The target is a PDZ domain-containing protein from Planctomycetales: MTLDLDEGWKRQGDLSWRVSSWNLRKMTTGGLVLETADPARRRAARIDPDATALVVAYVGQYGEHAAGKEAGFLKDDLIVAFDGRKDLRSESELFAYALEERRPGERVSVTVLRDGREIELTLPMQR

The starting design is a 63-residue minibinder: SRRELNRLRKRLRELLKGGTADAFEGLIFQLEYFASRTDDEEMKKAAEEMIEIAKEMHEKLKQ

A model of the two together, with the target as the first chain:
Amino acid sequence: MTLDLDEGWKRQGDLSWRVSSWNLRKMTTGGLVLETADPARRRAARIDPDATALVVAYVGQYGEHAAGKEAGFLKDDLIVAFDGRKDLRSESELFAYALEERRPGERVSVTVLRDGREIELTLPMQR
Amino acid sequence: SRRELNRLRKRLRELLKGGTADAFEGLIFQLEYFASRTDDEEMKKAAEEMIEIAKEMHEKLKQ
């Protein structure tokens, strides 16, 4: 996936307006790798077919890619709301939403299901 | 897989020629993710060695 960035997201020294999914994860999820939950996982959590259900497949460990770790995310958390949105069906839709509707330095609330409980965590939007 | 490790090694060599701090930091993320999914001990160790090199470069470039 490749998205064009506007000027507010670019850092000094960047040579391209395009950004890889690895950088998008740093920027919008604090370094989380997200995967759409399969139907069995969604059914077990009683989540509507079109509602947000993104599994944390990996949590970054270094530098700004560790922001999700610092925020308290764990592998296998199930994201069910991002910035109040419950209709982001994929990692790519989450990237697009965050880039269009948020700016670096803003914080967004994220609701995860962990061990049958809802937990509210906060992610920074990062340049 | 061996192909993915070789791709990451090639990327590290490219960055050592003149990469930015952000590029090294992103490569560290990719290498750590690779290492977390790899059952082959030799490939895991190789990824960890590349992580150390990239971390040294990242630290130097942030000064």

The site on the target is rich in aromatic rings. Trp22 and His65 sit in helices, Tyr58 lies on a strand, and Tyr62 belongs to a loop. The binder's second helix supplies most of the contacts, placing Phe29 and Tyr33 against target Trp22 and Tyr58, while its third helix also reaches target Tyr62. All structures and binding effects described here are computed predictions rather than measurements.

Each mutant is built on and compared with the working design, the best one so far, which at first is the starting sequence. Mutations always refer to the binder.

## Mutant 1: E25Y+F29T+Y33W

All three positions lie in helix 2. Glu25 rests against target Tyr62, Gly63 and His65 and hydrogen-bonds to the backbone of Glu64. The binder's Phe29 touches target Trp22, Arg25, Gly31, Tyr58, Gly60 and His65, and its Tyr33 meets target Trp22, Val33 and Tyr58.

The combination is predicted to be damaging. The binder shifts, and although Tyr25 makes new hydrogen bonds and Trp33 keeps the old partners, Thr29 reaches only target Trp22 and His65. Binder Asp22 also loses its salt bridge to target Arg11. Removing the phenyl ring may outweigh the gains, but the mutations cannot be judged separately.

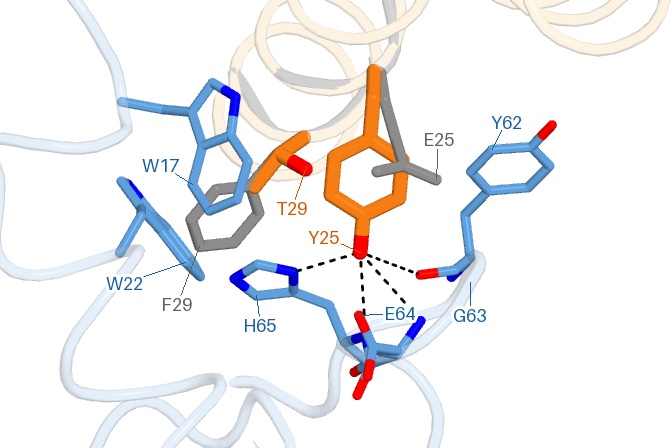
E25Y and F29T near target Trp22, Tyr62 and His65, with the old binder laid onto the new pose; old side chains are gray, new ones orange and target residues blue. The close-ups each come from a single predicted structure, whose polar contacts are dashed; some don't hold up in repeat predictions, and the text doesn't count them.

## Mutant 2: D22E+F29I+Y33E

Asp22, the partner of target Arg11, grows by one carbon, while the two rings facing target Trp22 and Tyr58 become isoleucine and glutamate.

This set is predicted to be severely damaging, and no reliable bound arrangement emerges. Plausibly, a smaller aliphatic group and a charge are poor substitutes for broad rings on this aromatic surface.

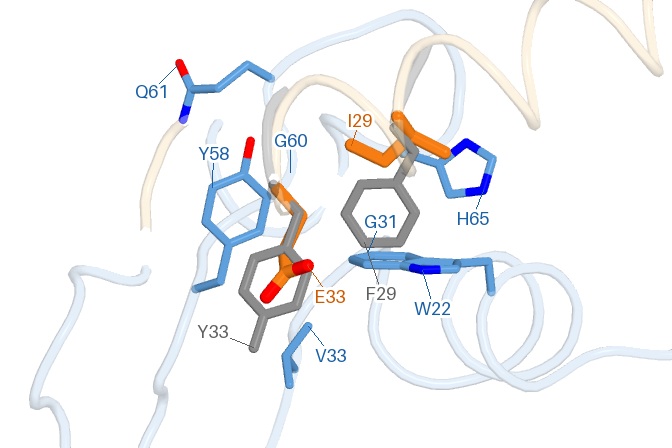
F29I and Y33E beside target Trp22, Val33, Tyr58 and His65.

## Mutant 3: K55H

Lys55, in helix 3, lies against target Tyr62. Histidine in its place is predicted to be damaging.

His55 keeps that contact and adds a hydrogen bond to the same tyrosine, while binder Glu32 gains one to target Tyr58. These apparent gains leave the result unexplained.

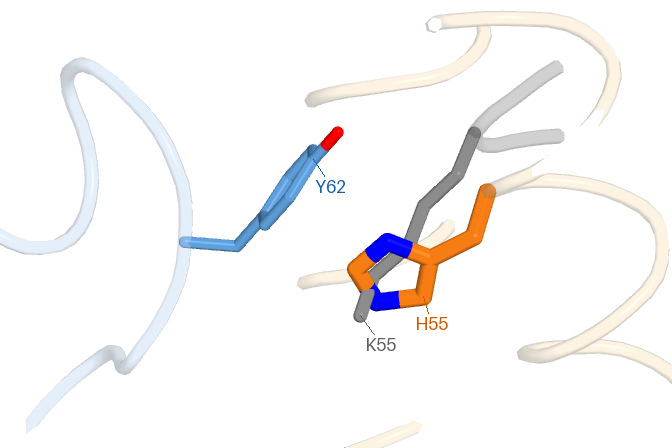
K55H next to target Tyr62.

## Mutant 4: E25I+F29I+Y33Q

Isoleucines replace Glu25, which bonds to the backbone of target Glu64, and Phe29, in the middle of the site. Glutamine replaces the tyrosine lying against target Trp22, Val33 and Tyr58.

The predicted effect is very damaging, and the binder can no longer be placed with confidence. As in mutant 2, both rings are gone, which suggests a shared cause.

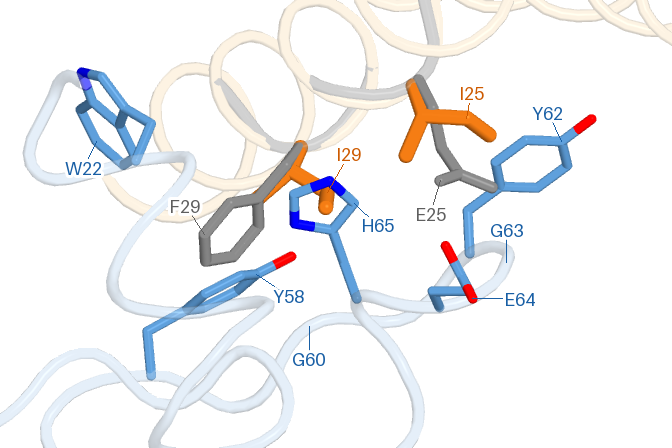
F29I and E25I laid onto the earlier design's pose, near target Trp22, Tyr58, Tyr62 and His65.

## Mutant 5: I28L

Ile28, in helix 2, leans on target Tyr62, and leucine offers the same atoms with the branch one carbon farther out. The swap is predicted to be strongly damaging.

Leu28 still touches the tyrosine, but binder His58 loses both its packing and its hydrogen bond there, and binder Glu32 engages the ring instead. The branch point may help determine how target Tyr62 sits between the two helices.

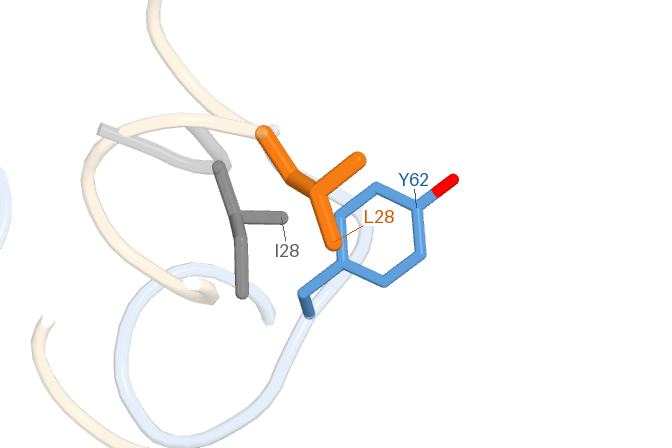
I28L beside target Tyr62.

## Mutant 6: D22G

Asp22 forms a salt bridge with target Arg11 but also sits near the like charge of target Glu64. Removing its side chain is predicted to be damaging.

Gly22 makes no lasting contact with the target. The attraction probably matters more than the repulsion, and glycine may also loosen the helix.

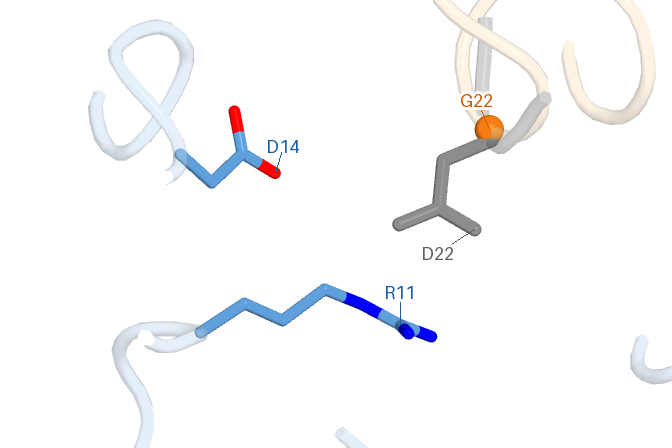
D22G with target Arg11 and Asp14.

## Mutant 7: F29M+E32K+Y33W

The widely connected Phe29 becomes methionine, and Tyr33, on target Trp22, Val33 and Tyr58, becomes tryptophan. Glu32, which only grazes target Tyr58, Gln61 and Tyr62, reverses its charge.

Together they are predicted to be damaging. In a shifted pose, Lys32 meets target Tyr62 and binder Trp33 keeps the old partners, but Met29 misses target Arg25, Gly31 and Tyr58. Binder Asp22 trades target Arg11 for target Lys26. A flexible chain may fill the site less well than a flat ring, though any of the three could contribute.

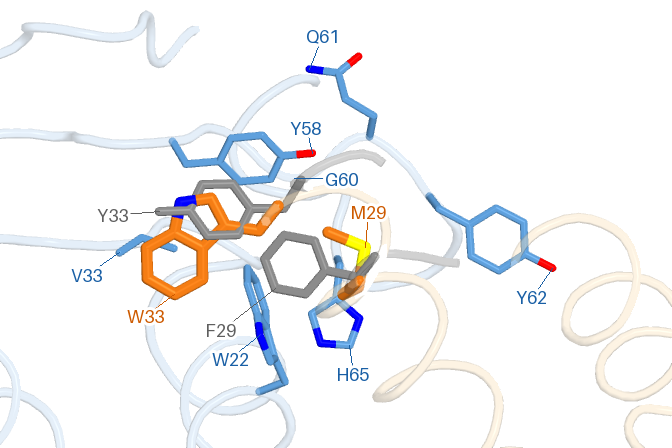
F29M and Y33W among target Trp22, Val33, Tyr58, Tyr62 and His65.

## Mutant 8: Y33D

Here Tyr33 changes alone, putting aspartate where a ring covers target Trp22, Val33 and Tyr58. This is predicted to be highly damaging, with no convincing model of the complex.

A short carboxylate likely cannot cover that largely nonpolar patch, and it is costly to pull out of water. Losing this ring could therefore account for much of the harm in mutants 2 and 4.

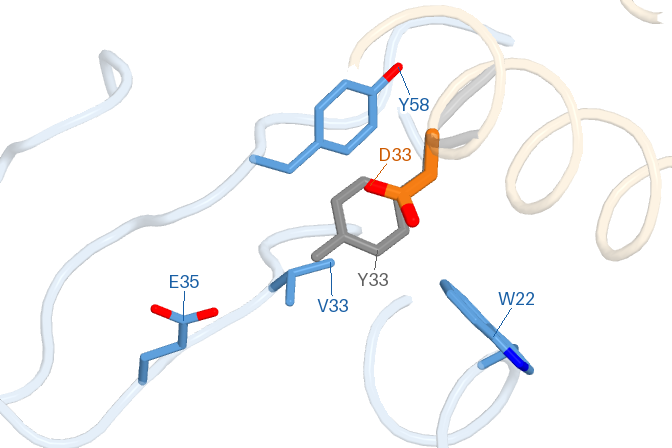
Y33D laid onto the earlier design's pose, with target Trp22, Val33, Glu35 and Tyr58.

## Mutant 9: I28E

Glutamate takes over from Ile28, a hydrophobic neighbor of target Tyr62. The mutation is predicted to be severely damaging.

The binding geometry is too uncertain to read contacts from. Presumably a charged, flexible side chain gives the tyrosine a poor surface to rest on.

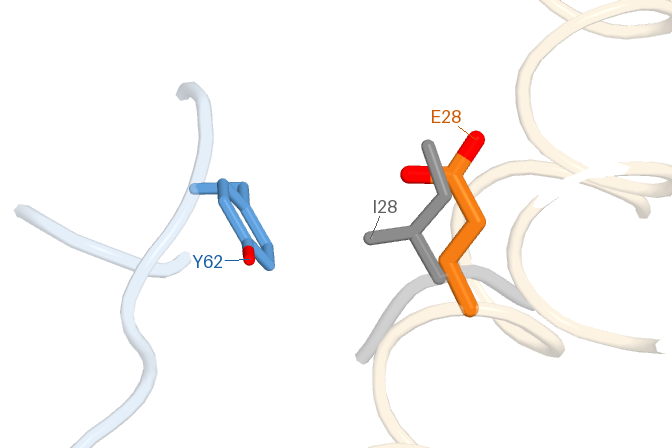
I28E near target Tyr62.

## Mutant 10: E25L

Glu25 contacts target Tyr62, Gly63 and His65, and bonds to the backbone of target Glu64 while sitting near its negative charge. Leucine is predicted to be tolerated, with essentially no change, so the starting sequence remains the working design.

Leu25 nestles against target Tyr62, Glu64 and His65. The hydrogen bond and the repulsion both disappear, and their effects may roughly cancel.

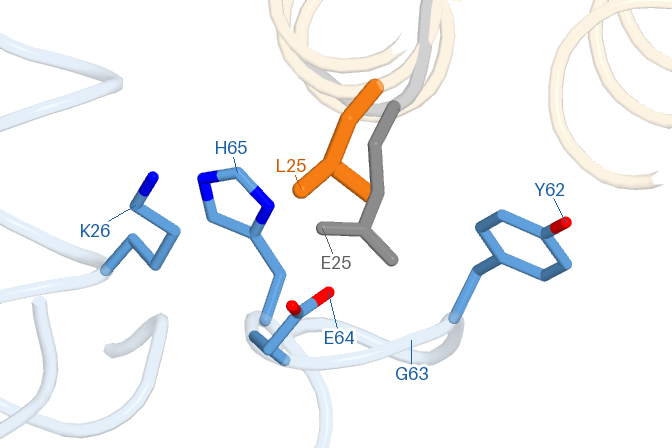
E25L alongside target Tyr62, Gly63, Glu64 and His65.

## Mutant 11: G26N

Gly26, in helix 2, only just reaches target His65. Asparagine here is predicted to be advantageous, and G26N joins the working design.

Asn26 brushes target Trp22, Asn23 and His65, too lightly to explain the gain clearly. It may fill a little empty space, or steady the helix by replacing a flexible glycine.

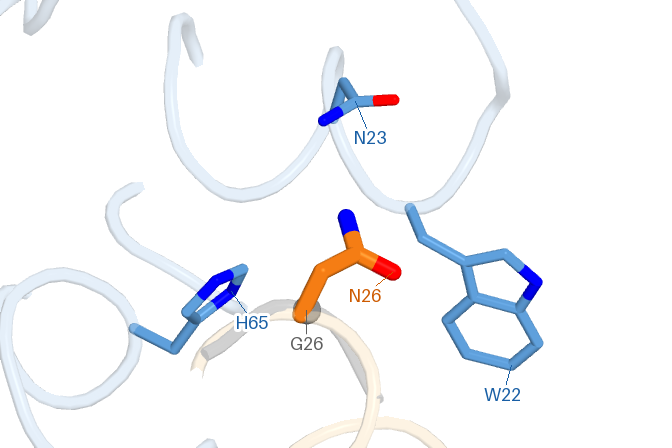
G26N with target Trp22, Asn23 and His65.

## Mutant 12: I28V+D39S+K55I

Ile28 and Lys55 both touch target Tyr62, whereas Asp39 sits in a binder loop without a steady partner on the target. The trio is predicted to be advantageous, and all three are carried forward with G26N.

Val28 and Ile55 both meet target Tyr62, and binder Ser39 stays out of the interface. Binder Asn26 now settles against target His65, and binder Glu32 packs against and hydrogen-bonds to target Tyr58. Valine preserves the branch near the backbone that leucine and glutamate lack, and Ile55 may give the tyrosine a more hydrophobic seat. No single mutation can be credited, however.

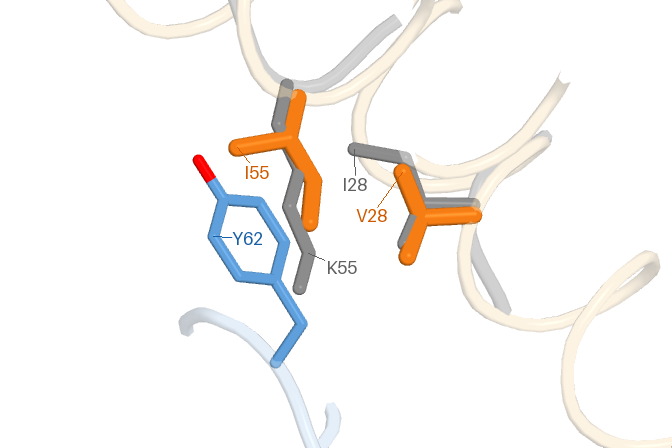
I28V and K55I around target Tyr62.

## Mutant 13: R3F

Arg3, in helix 1, has no persistent contact with the target. Phenylalanine is predicted to be tolerated but about neutral, and it is not kept.

Phe3 finds no partner either, which probably explains the indifference, although binder Asn26 loses its packing against target His65.

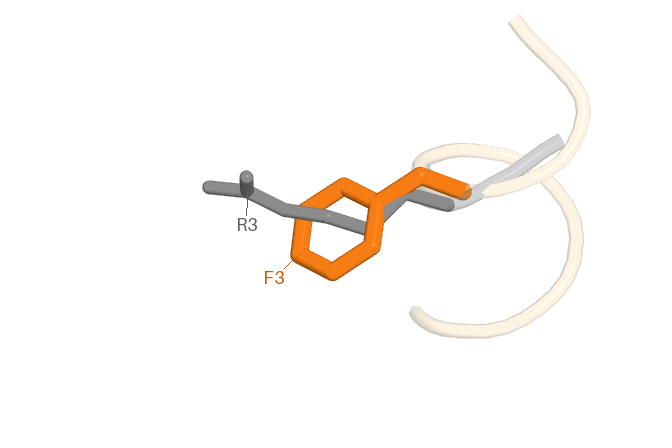
R3F, with no target residue close enough to draw.

## Mutant 14: R3F+E25A+K60L

Neither Arg3 nor Lys60, in helix 3, steadily touches the target. Glu25 still lies against target Tyr62 and His65 and bonds to the backbone of Glu64. Changing all three is predicted to be damaging.

Phe3 and Leu60 remain outside the interface, and Ala25 scarcely reaches target His65. New hydrogen bonds from binder Asn26 and Glu59 apparently do not compensate. Since R3F alone is neutral, lost contact at position 25 is the likeliest cause, though K60L is not excluded.

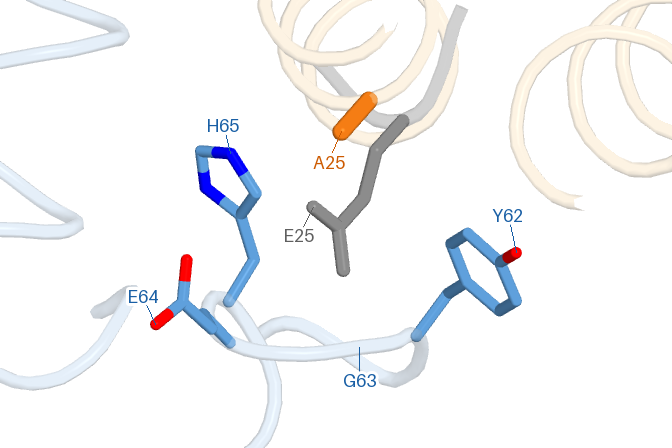
E25A near target Tyr62, Gly63, Glu64 and His65.

## Mutant 15: L5H+K17R+E25A

Alanine again replaces the glutamate beside target Tyr62, Glu64 and His65, now with changes to binder Leu5 and Lys17, helix 1 residues without steady target contacts. The mutant is predicted to be damaging.

His5 and Arg17 gain no target partners, and Ala25 merely skims target His65. The repeat points toward E25A without isolating it. Given that leucine is tolerated, position 25 may need enough bulk to pack more than it needs a charge.

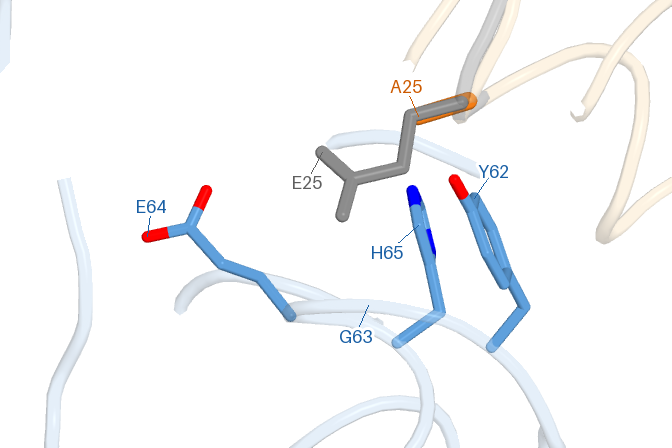
E25A and the target stretch from Tyr62 to His65.

## Mutant 16: E32Y

In the working design, Glu32 lies against target Tyr58 and Gln61, hydrogen-bonding to the first and to the backbone of the second. Tyrosine here is predicted to be strongly damaging.

No trustworthy pose remains. The bulky ring may be unable to fit the space or reproduce the glutamate's hydrogen bonds.

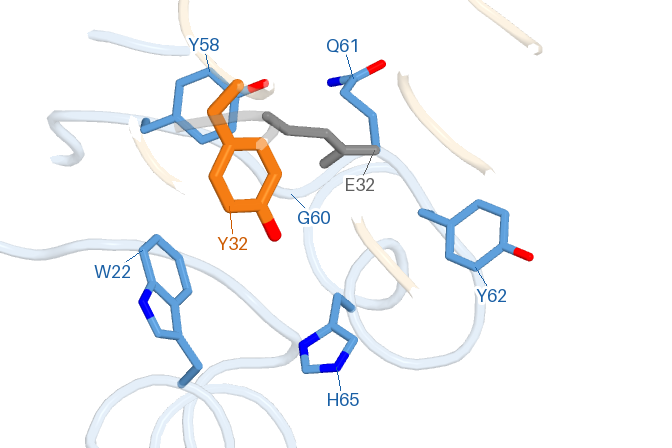
E32Y beside target Tyr58, Gln61 and Tyr62.

## What this target wants

The best design is mutant 12, which carries G26N+I28V+D39S+K55I and is predicted to bind better than the start, with a confidently modelled interface.

Its sequence is: SRRELNRLRKRLRELLKGGTADAFENLVFQLEYFASRTSDEEMKKAAEEMIEIAIEMHEKLKQ

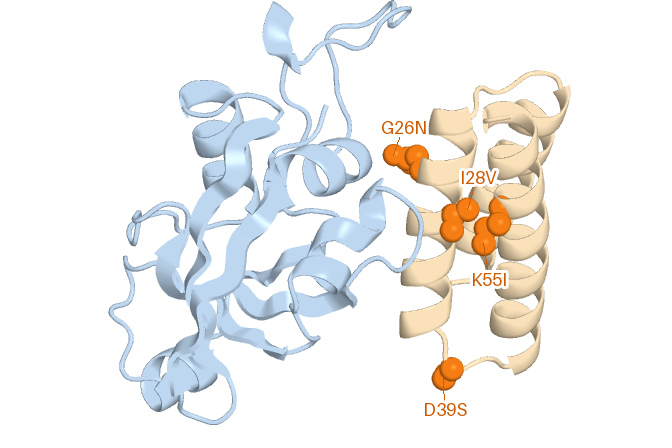
The whole final complex, with the target pale blue, the binder pale orange and side chains that differ from the start as orange spheres.

The predictions favor an aromatic center on binder helix 2, with Phe29 reaching target Trp22, Tyr58 and His65 and binder Tyr33 covering target Trp22, Val33 and Tyr58. Every replacement of either fares worse, although Phe29 is only ever changed alongside other residues.

Around target Tyr62, they favor a hydrophobic side chain branched near the backbone at binder position 28, either isoleucine or valine. Binder Ile55 and a hydrogen-bonding His58 complete that seat.

At the edges, the modelled interface pairs binder Asp22 with target Arg11, and binder Glu32 with target Tyr58 and Gln61. Binder position 25 accepts glutamate or leucine, and position 26 prefers asparagine to glycine.

The predictions argue against acidic residues at binder positions 28 and 33, leucine at 28, glycine at 22, tyrosine at 32, histidine at 55 and probably alanine at 25. Several mutants gain hydrogen bonds and still do worse, so preserving the fit around the target's rings looks like the better guide.